Researcher: This site on a DUF982 domain-containing protein from Chelativorans mixes greasy side chains, exposed backbone and charged groups. How can an antibody Fv cover the first while finding polar partners for the rest?

Target: MENSSFEVPVTIFVGLGFPTSVSSVAEGYALLAEWPYSRRDRAHSIALKACRAALDGMIDAETARGTFVAFARKTGILIPEPVIAARQTKVLGRQVSA

Starting design: VH: QVQLLESGAELARPGASVKLSCKASGYSFTFSWFQWVRQRPGQGLEWIGAIDLKNGIARYSQKFKGKATLTADTSSSTASMQLSSLASEDSAVYYCARISPYGEYWGQGTSVTVSS VL: DIQMTQSPSSLSASLGGKVTITCKANQDSGKKLAWYQHKPGKGPRLLIYYTSIRQSGISSRFSGSGSGRDYSFSISNLEPEDAATYYCLQNYNGVDTFGGGTKLEIK

This is the structural model for those sequences.
Amino acid sequence: MENSSFEVPVTIFVGLGFPTSVSSVAEGYALLAEWPYSRRDRAHSIALKACRAALDGMIDAETARGTFVAFARKTGILIPEPVIAARQTKVLGRQVSA
Amino acid sequence: QVQLLESGAELARPGASVKLSCKASGYSFTFSWFQWVRQRPGQGLEWIGAIDLKNGIARYSQKFKGKATLTADTSSSTASMQLSSLASEDSAVYYCARISPYGEYWGQGTSVTVSS
Amino acid sequence: DIQMTQSPSSLSASLGGKVTITCKANQDSGKKLAWYQHKPGKGPRLLIYYTSIRQSGISSRFSGSGSGRDYSFSISNLEPEDAATYYCLQNYNGVDTFGGGTKLEIK
Repeated sequence: MENSSFEVPVTIFVGLGFPTSVSSVAEGYALLAEWPYSRRDRAHSIALKACRAALDGMIDAETARGTFVAFARKTGILIPEPVIAARQTKVLGRQVSA
Repeated sequence: QVQLLESGAELARPGASVKLSCKASGYSFTFSWFQWVRQRPGQGLEWIGAIDLKNGIARYSQKFKGKATLTADTSSSTASMQLSSLASEDSAVYYCARISPYGEYWGQGTSVTVSS
Repeated sequence: DIQMTQSPSSLSASLGGKVTITCKANQDSGKKLAWYQHKPGKGPRLLIYYTSIRQSGISSRFSGSGSGRDYSFSISNLEPEDAATYYCLQNYNGVDTFGGGTKLEIK
């Protein structure tokens, strides 16, 4: 199994507002694998498959992280990452995007 | 299958302390907080606090700061709550729950009776 | 901590009917609100979380809605097993607060 740590953990809500970190593909996969069948949708399927593929060494951990973040955002459990977003915006947003 | 094993009923004198425990067993969930709630006779539910099993960080309602102390032992999957300086107002049924991103698992409640 | 007003405090309704319960808070919790059922001698049971998402295994007869400071919970097609006390729970800044509860009797 590949080392599956994320460069930056994904922070999610547990329950109504208790934060926790998902720090690796293995942790993300475990959460997705235990997700209730009645709540599984396309975002869940994409993330589960991507996390599985990353555990098998077929894609990198950061690609799987992106699909997990999309799943977490769509389900409403994502806590935003202002530090990383600010750095990416600065690089992409030089005058052209303002 | 997750099960919560709660400590037994407590009878205490005013001014004493008691420690309640709540142990999770069964298939492990990766992400957990434990929360504590009480119901005094004839009253509604009161939220006491919650603790992250992974790192021991606790949050409390303002009413229970100084009354309740939450701890966690990750190796035994056990959350504990110590209630100090017990008064008759602390007589209640106390519930623990394990919280995950997709569900909650509740205990059946532990009775605490404070009498002179 | 949030101050919560849950209405009504008690309610009587007929089998097959529909009831609606409201919770109002003095702070916007960002939809971090849940609804619980509680019967004597048993632990609380999560029905709805994050305003409108049913917990796994919960009947579609239970529903929730709302935003900001105002939230509603409904039970349709009432059954005898619905007799219980219902509570809202809101999270604000990492601390939860229960509403005062609504006792539902089925006549």

Modeller: Nothing here is measured; structures and outcomes alike are computed. Numbering is sequential along each chain, with H: marking heavy-chain residues, L: light-chain residues, and no prefix the target. Each variant is compared with the parent sequence, the best design so far.

Researcher: What does H:A50V+L:D96W do to binding?

Modeller: It is predicted to impair binding. Both positions still touch F18, and the tryptophan also reaches L16, but the pose shifts and H:W33 loses its hydrogen bond to the P19 backbone. The added bulk may crowd F18.

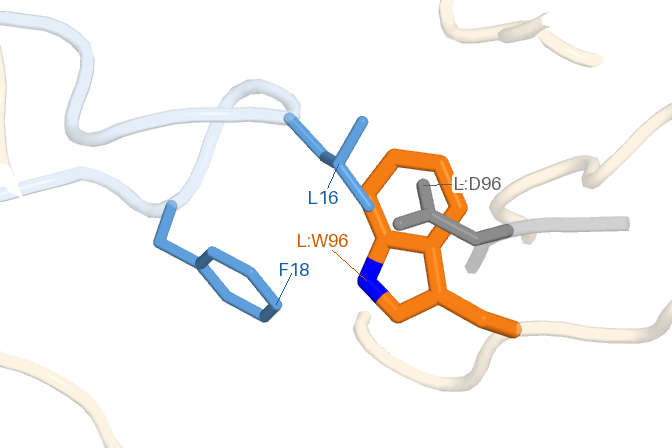
L:D96W beside L16 and F18, with the old side chain gray, the new one orange and target residues blue. Dashes in these pictures mark polar contacts in a single prediction; the text follows the consensus of the predictions, so the two can differ.

Researcher: Is H:Y102I+L:D96L likely to hurt the interaction?

Modeller: Yes, the prediction is that it hurts. In CDR-H3, isoleucine keeps the tyrosine's packing against E34, W35 and P36 but has no hydroxyl to bond with E34. Leucine still meets F18, while H:W47 loses it. Either substitution could be responsible.

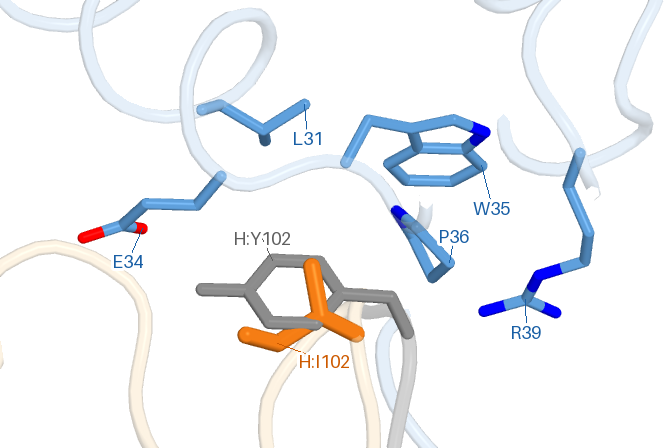
H:Y102I with L31, E34, W35, P36 and R39.

Researcher: Does H:L53A damage the interface?

Modeller: No, modelled binding benefits. Neither side chain at this CDR-H2 position makes a lasting target contact, so the effect seems indirect. The H:S28 backbone gains a hydrogen bond to E34, H:F31 trades T20 for A30, and H:Y102 reaches L31. This becomes the parent sequence.

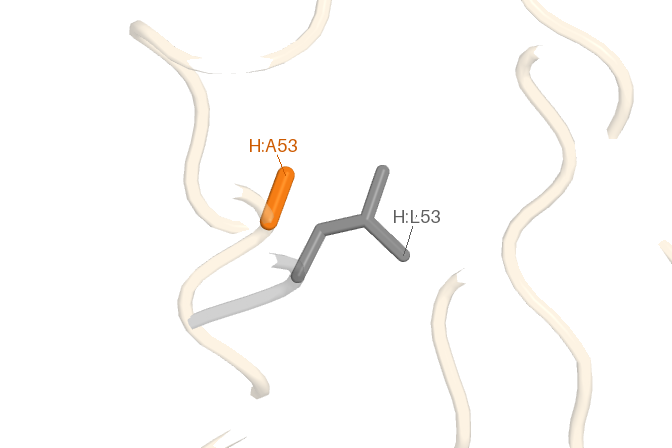
H:L53A, with no target residue near enough to draw.

Researcher: What is the effect of L:K32Y?

Modeller: Negative, as predicted. The CDR-L1 lysine lies against L16, whereas tyrosine meets F13 in a shifted pose, and L:Y50 loses its hydrogen bond to the G17 backbone. A rigid ring may fit this loop less well than a flexible chain.

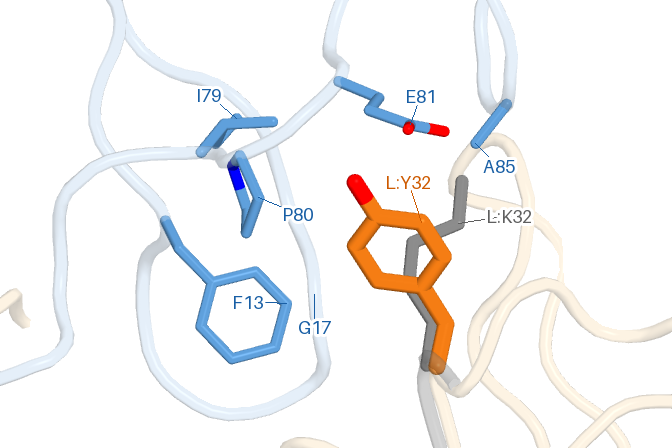
L:K32Y near F13 and G17, with the old binder laid onto the new pose.

Researcher: How would you categorise H:F31Y+L:K32L?

Modeller: Affinity-reducing, by prediction. H:F31 in CDR-H1 rests on E27, A30 and L31; tyrosine loses L31 and only brushes the helix. Leucine contacts F13, L16 and G17, yet the L:Y50 bond to G17 disappears again. The two effects cannot be separated.

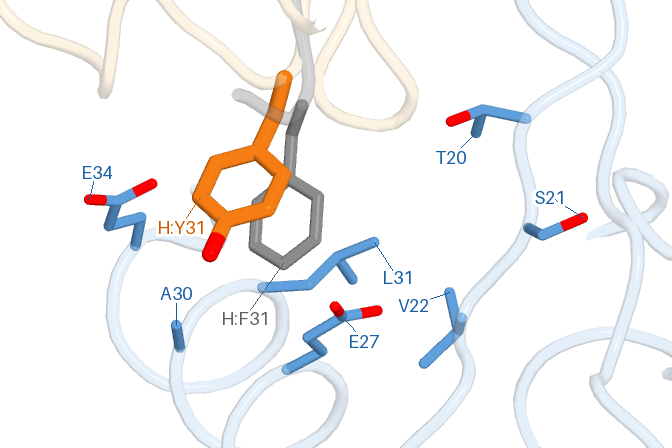
H:F31Y near E27, A30, L31 and E34.

Researcher: Does the H:S100N variant gain or lose affinity?

Modeller: Neither; predicted affinity holds. Serine and asparagine both merely graze V14 from CDR-H3, so there is apparently little to gain or lose. The parent sequence stays.

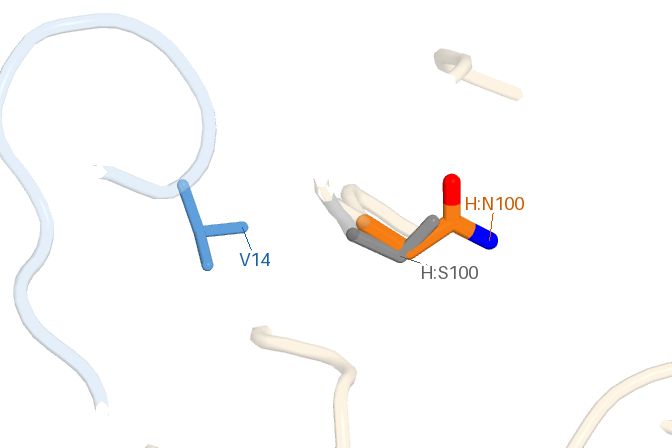
H:S100N beside V14.

Researcher: Explain what H:S28R+H:K54R does to binding.

Modeller: It impairs predicted binding. Arginine at H:28 gives up the serine's hydrogen bonds to E34. At H:54, in CDR-H2, it keeps the E27 salt bridge but loses the lysine's bonds to S23 and the S21 backbone. Positive charge alone seems a poor replacement for well-placed donors.

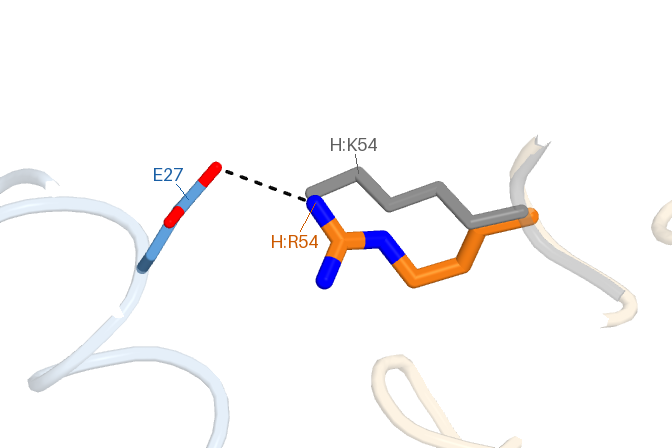
H:K54R with E27, the old binder laid onto the new pose.

Researcher: Would L:K32S+L:A34K hurt the interaction?

Modeller: Yes, it is expected to. Serine still touches L16, but lysine loses the alanine's contact with it, as do L:L89 and L:N91. The L:Y50 bond to G17 goes too. A long, charged side chain may disrupt the pocket around L16.

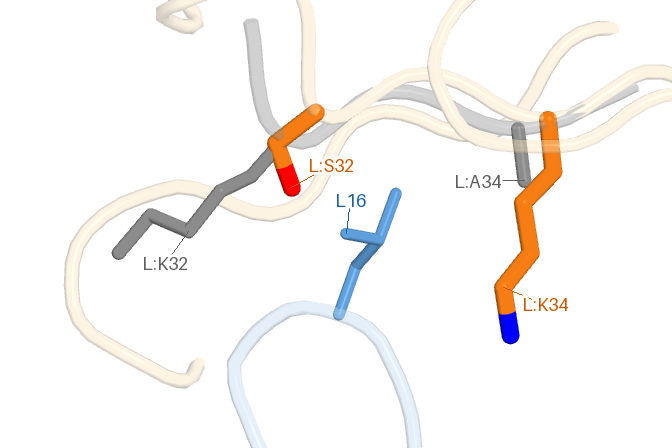
L:K32S+L:A34K around L16.

Researcher: Is L:K32F damaging to the interface?

Modeller: Yes, modelled binding suffers badly. The ring leaves L16 for F13, P19, I79 and R87 as the pose shifts. Hydrogen bonds from H:S28 to E34 and H:W33 to P19 are lost. As with tyrosine, new hydrophobic contacts seem to come at the expense of the original fit.

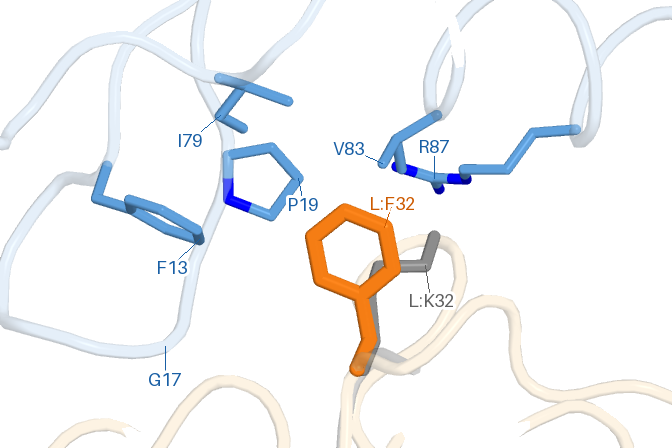
L:K32F near F13, P19, I79 and R87, with the old binder laid onto the new pose.

Researcher: What is the effect of H:Y27R+H:F31E?

Modeller: Strongly negative, in the prediction. The parent's CDR-H1 rings cover E34 and E27, A30 and L31 respectively. The variant has no reliable placement, so its contacts are unknown. Plausibly, losing both rings and putting glutamate near an acidic helix is too costly.

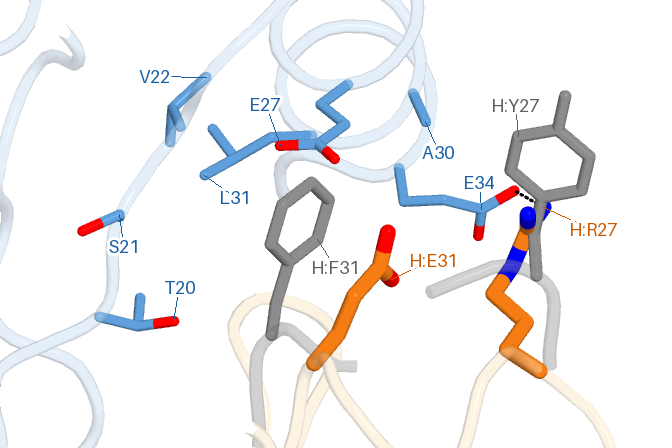
H:Y27R+H:F31E with E27, A30, L31 and E34.

Researcher: Categorise H:S100T+L:I53R.

Modeller: Affinity-enhancing, as computed. Threonine grazes G15 as well as V14. In CDR-L2, arginine brushes T75 and G76, where isoleucine had no stable contact, while L:L89 loses L16. These faint changes do not explain the gain. Both substitutions enter the parent sequence.

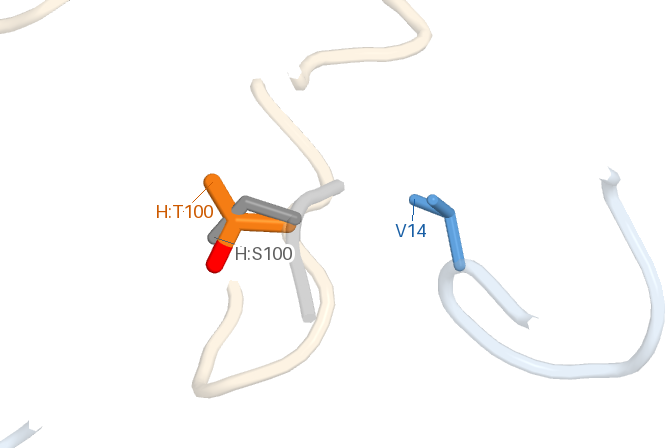
H:S100T beside V14.

Researcher: Is H:S28T+H:I99F likely to gain or lose affinity?

Modeller: It is predicted to gain. Threonine keeps the backbone bond to E34 and adds one from its side chain. Phenylalanine extends the CDR-H3 packing from V14 to G15, where glycine may leave room for a ring, and H:Q35 now meets F18. Either could be helping; both carry forward.

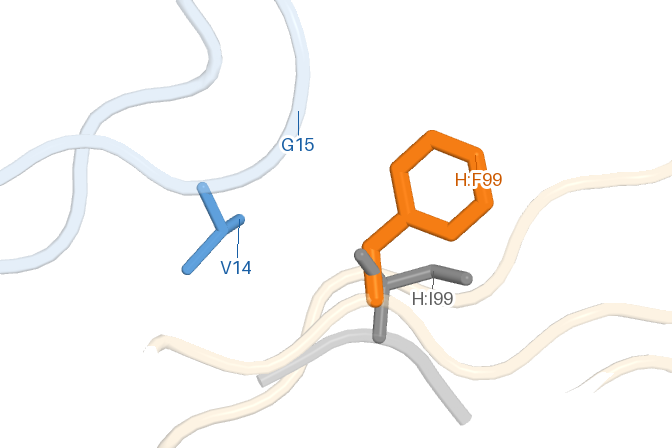
H:I99F against V14 and G15.

Researcher: What does H:T30I do to binding?

Modeller: It leaves predicted binding about unchanged. The CDR-H1 threonine skims T20; isoleucine lies against E27, and H:K54 gains hydrogen bonds to S21 and S23. The extra contacts bring no clear benefit, so threonine stays.

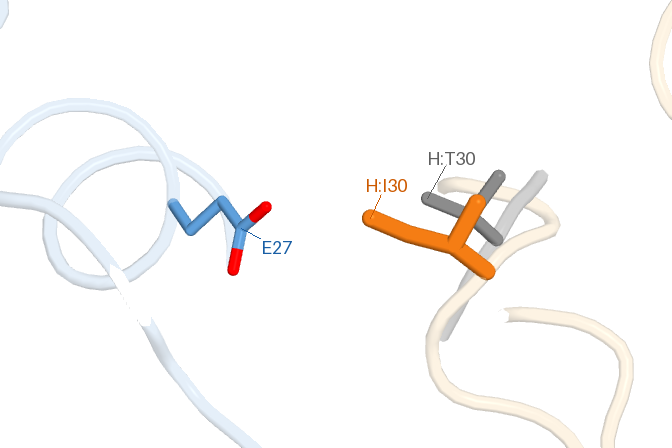
H:T30I beside E27.

Researcher: Is H:Q35F likely to hurt?

Modeller: No, the modelled interaction stays much the same. Both side chains contact F18, but H:A50 loses it, perhaps trading one contact for another. The parent sequence keeps glutamine.

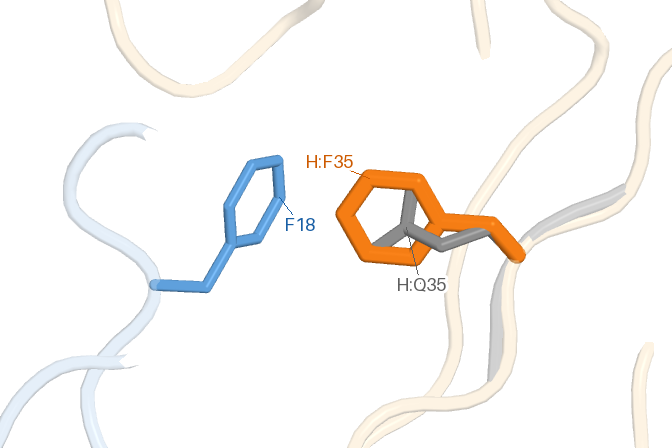
H:Q35F with F18, the old binder laid onto the new pose.

Researcher: Does L:D96A damage the interface?

Modeller: Yes, binding is predicted to suffer. The CDR-L3 aspartate sits against F18, and alanine falls short of it. Since the larger tryptophan and leucine also appear in poorer variants, though with other substitutions, this position may need a particular shape or polarity.

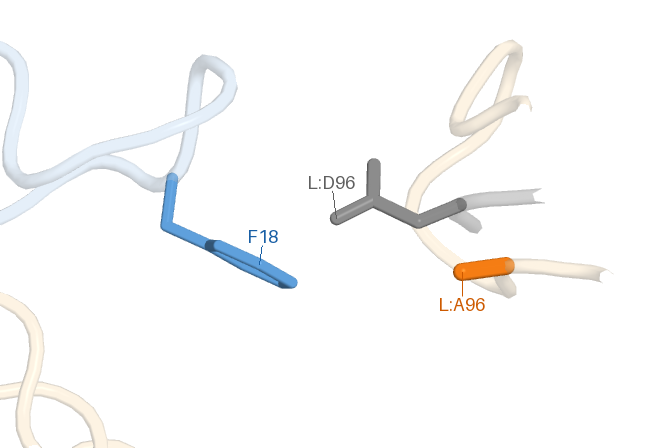
L:D96A beside F18.

Researcher: And the effect of L:G94L+L:D96N?

Modeller: Neutral, by prediction. Leucine covers F18 and P19, where glycine hardly reaches F18, while L:A34 loses L16. Asparagine preserves the aspartate's F18 contact, suggesting the charge is dispensable, unless leucine masks a cost. Neither is kept.

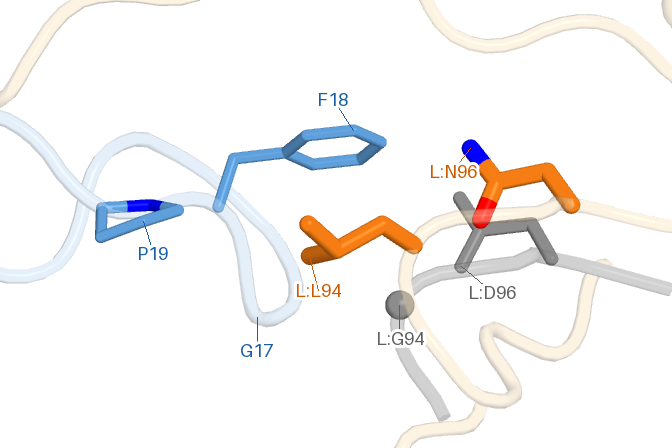
L:G94L+L:D96N with G17, F18 and P19.

Researcher: Which category fits H:R59W+H:Y102D?

Modeller: Strongly affinity-reducing, as modelled. Tryptophan loses the CDR-H2 arginine's contact with F18. Aspartate keeps W35, P36 and the backbone bond to R39, but loses L31 and E34, which it may repel. The pose shifts, breaking light-chain hydrogen bonds to the L16 and G17 backbone.

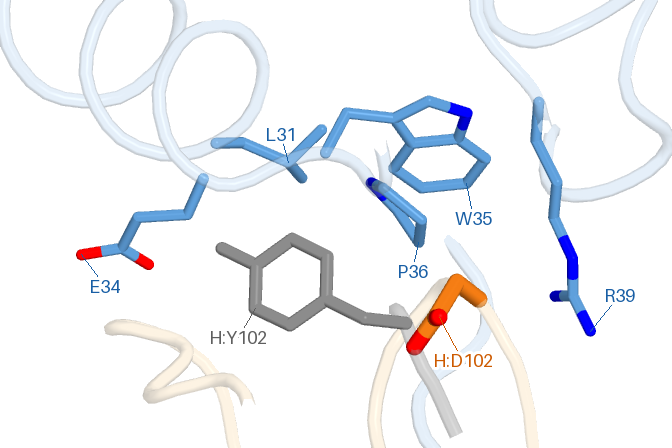
H:Y102D with L31, E34, W35, P36 and R39.

Researcher: Which design is best overall?

Modeller: The one carrying H:S28T+H:L53A+H:I99F+H:S100T+L:I53R. Its interface is confidently predicted and ranks far above the start.

Final design: VH: QVQLLESGAELARPGASVKLSCKASGYTFTFSWFQWVRQRPGQGLEWIGAIDAKNGIARYSQKFKGKATLTADTSSSTASMQLSSLASEDSAVYYCARFTPYGEYWGQGTSVTVSS VL: DIQMTQSPSSLSASLGGKVTITCKANQDSGKKLAWYQHKPGKGPRLLIYYTSRRQSGISSRFSGSGSGRDYSFSISNLEPEDAATYYCLQNYNGVDTFGGGTKLEIK

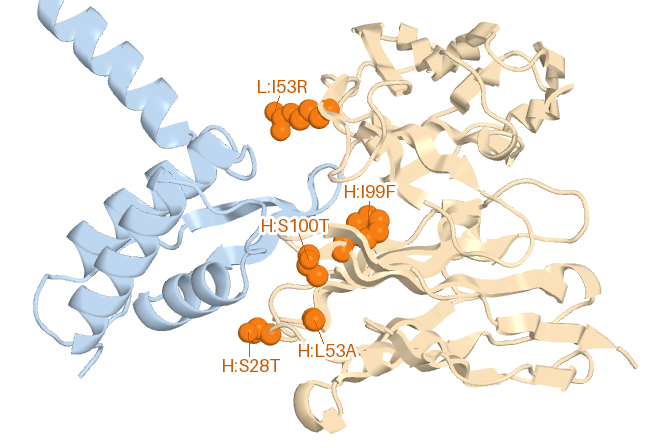
The final complex, with the target pale blue, the binder pale orange and side chains differing from the start as orange spheres.

Researcher: What does this target want from a binder?

Modeller: The predictions favor a close fit around L16 and F18. L16 is held by flexible L:K32, small L:A34, L:Y50 and L:N91, the last two also bonding to the G17 and L16 backbone. F18 is surrounded by H:W33, H:Q35, H:W47, H:A50, H:R59 and a compact polar residue at L:96, while H:F99 and H:P101 cover V14.

Along the helix, they favor rings at H:27, H:31 and H:102, hydrogen bonds to E34 from H:T28 and H:Y102, and lysine at H:54 for E27. Away from the target, alanine is preferred to leucine at H:53.

They argue against aromatics at L:32 and alanine at L:96. Less certainly, because the substitutions come in pairs, they disfavor charge at L:34 and acidic residues at H:31 or H:102. Extra contacts alone do not ensure better predicted binding, especially when existing hydrogen bonds are lost.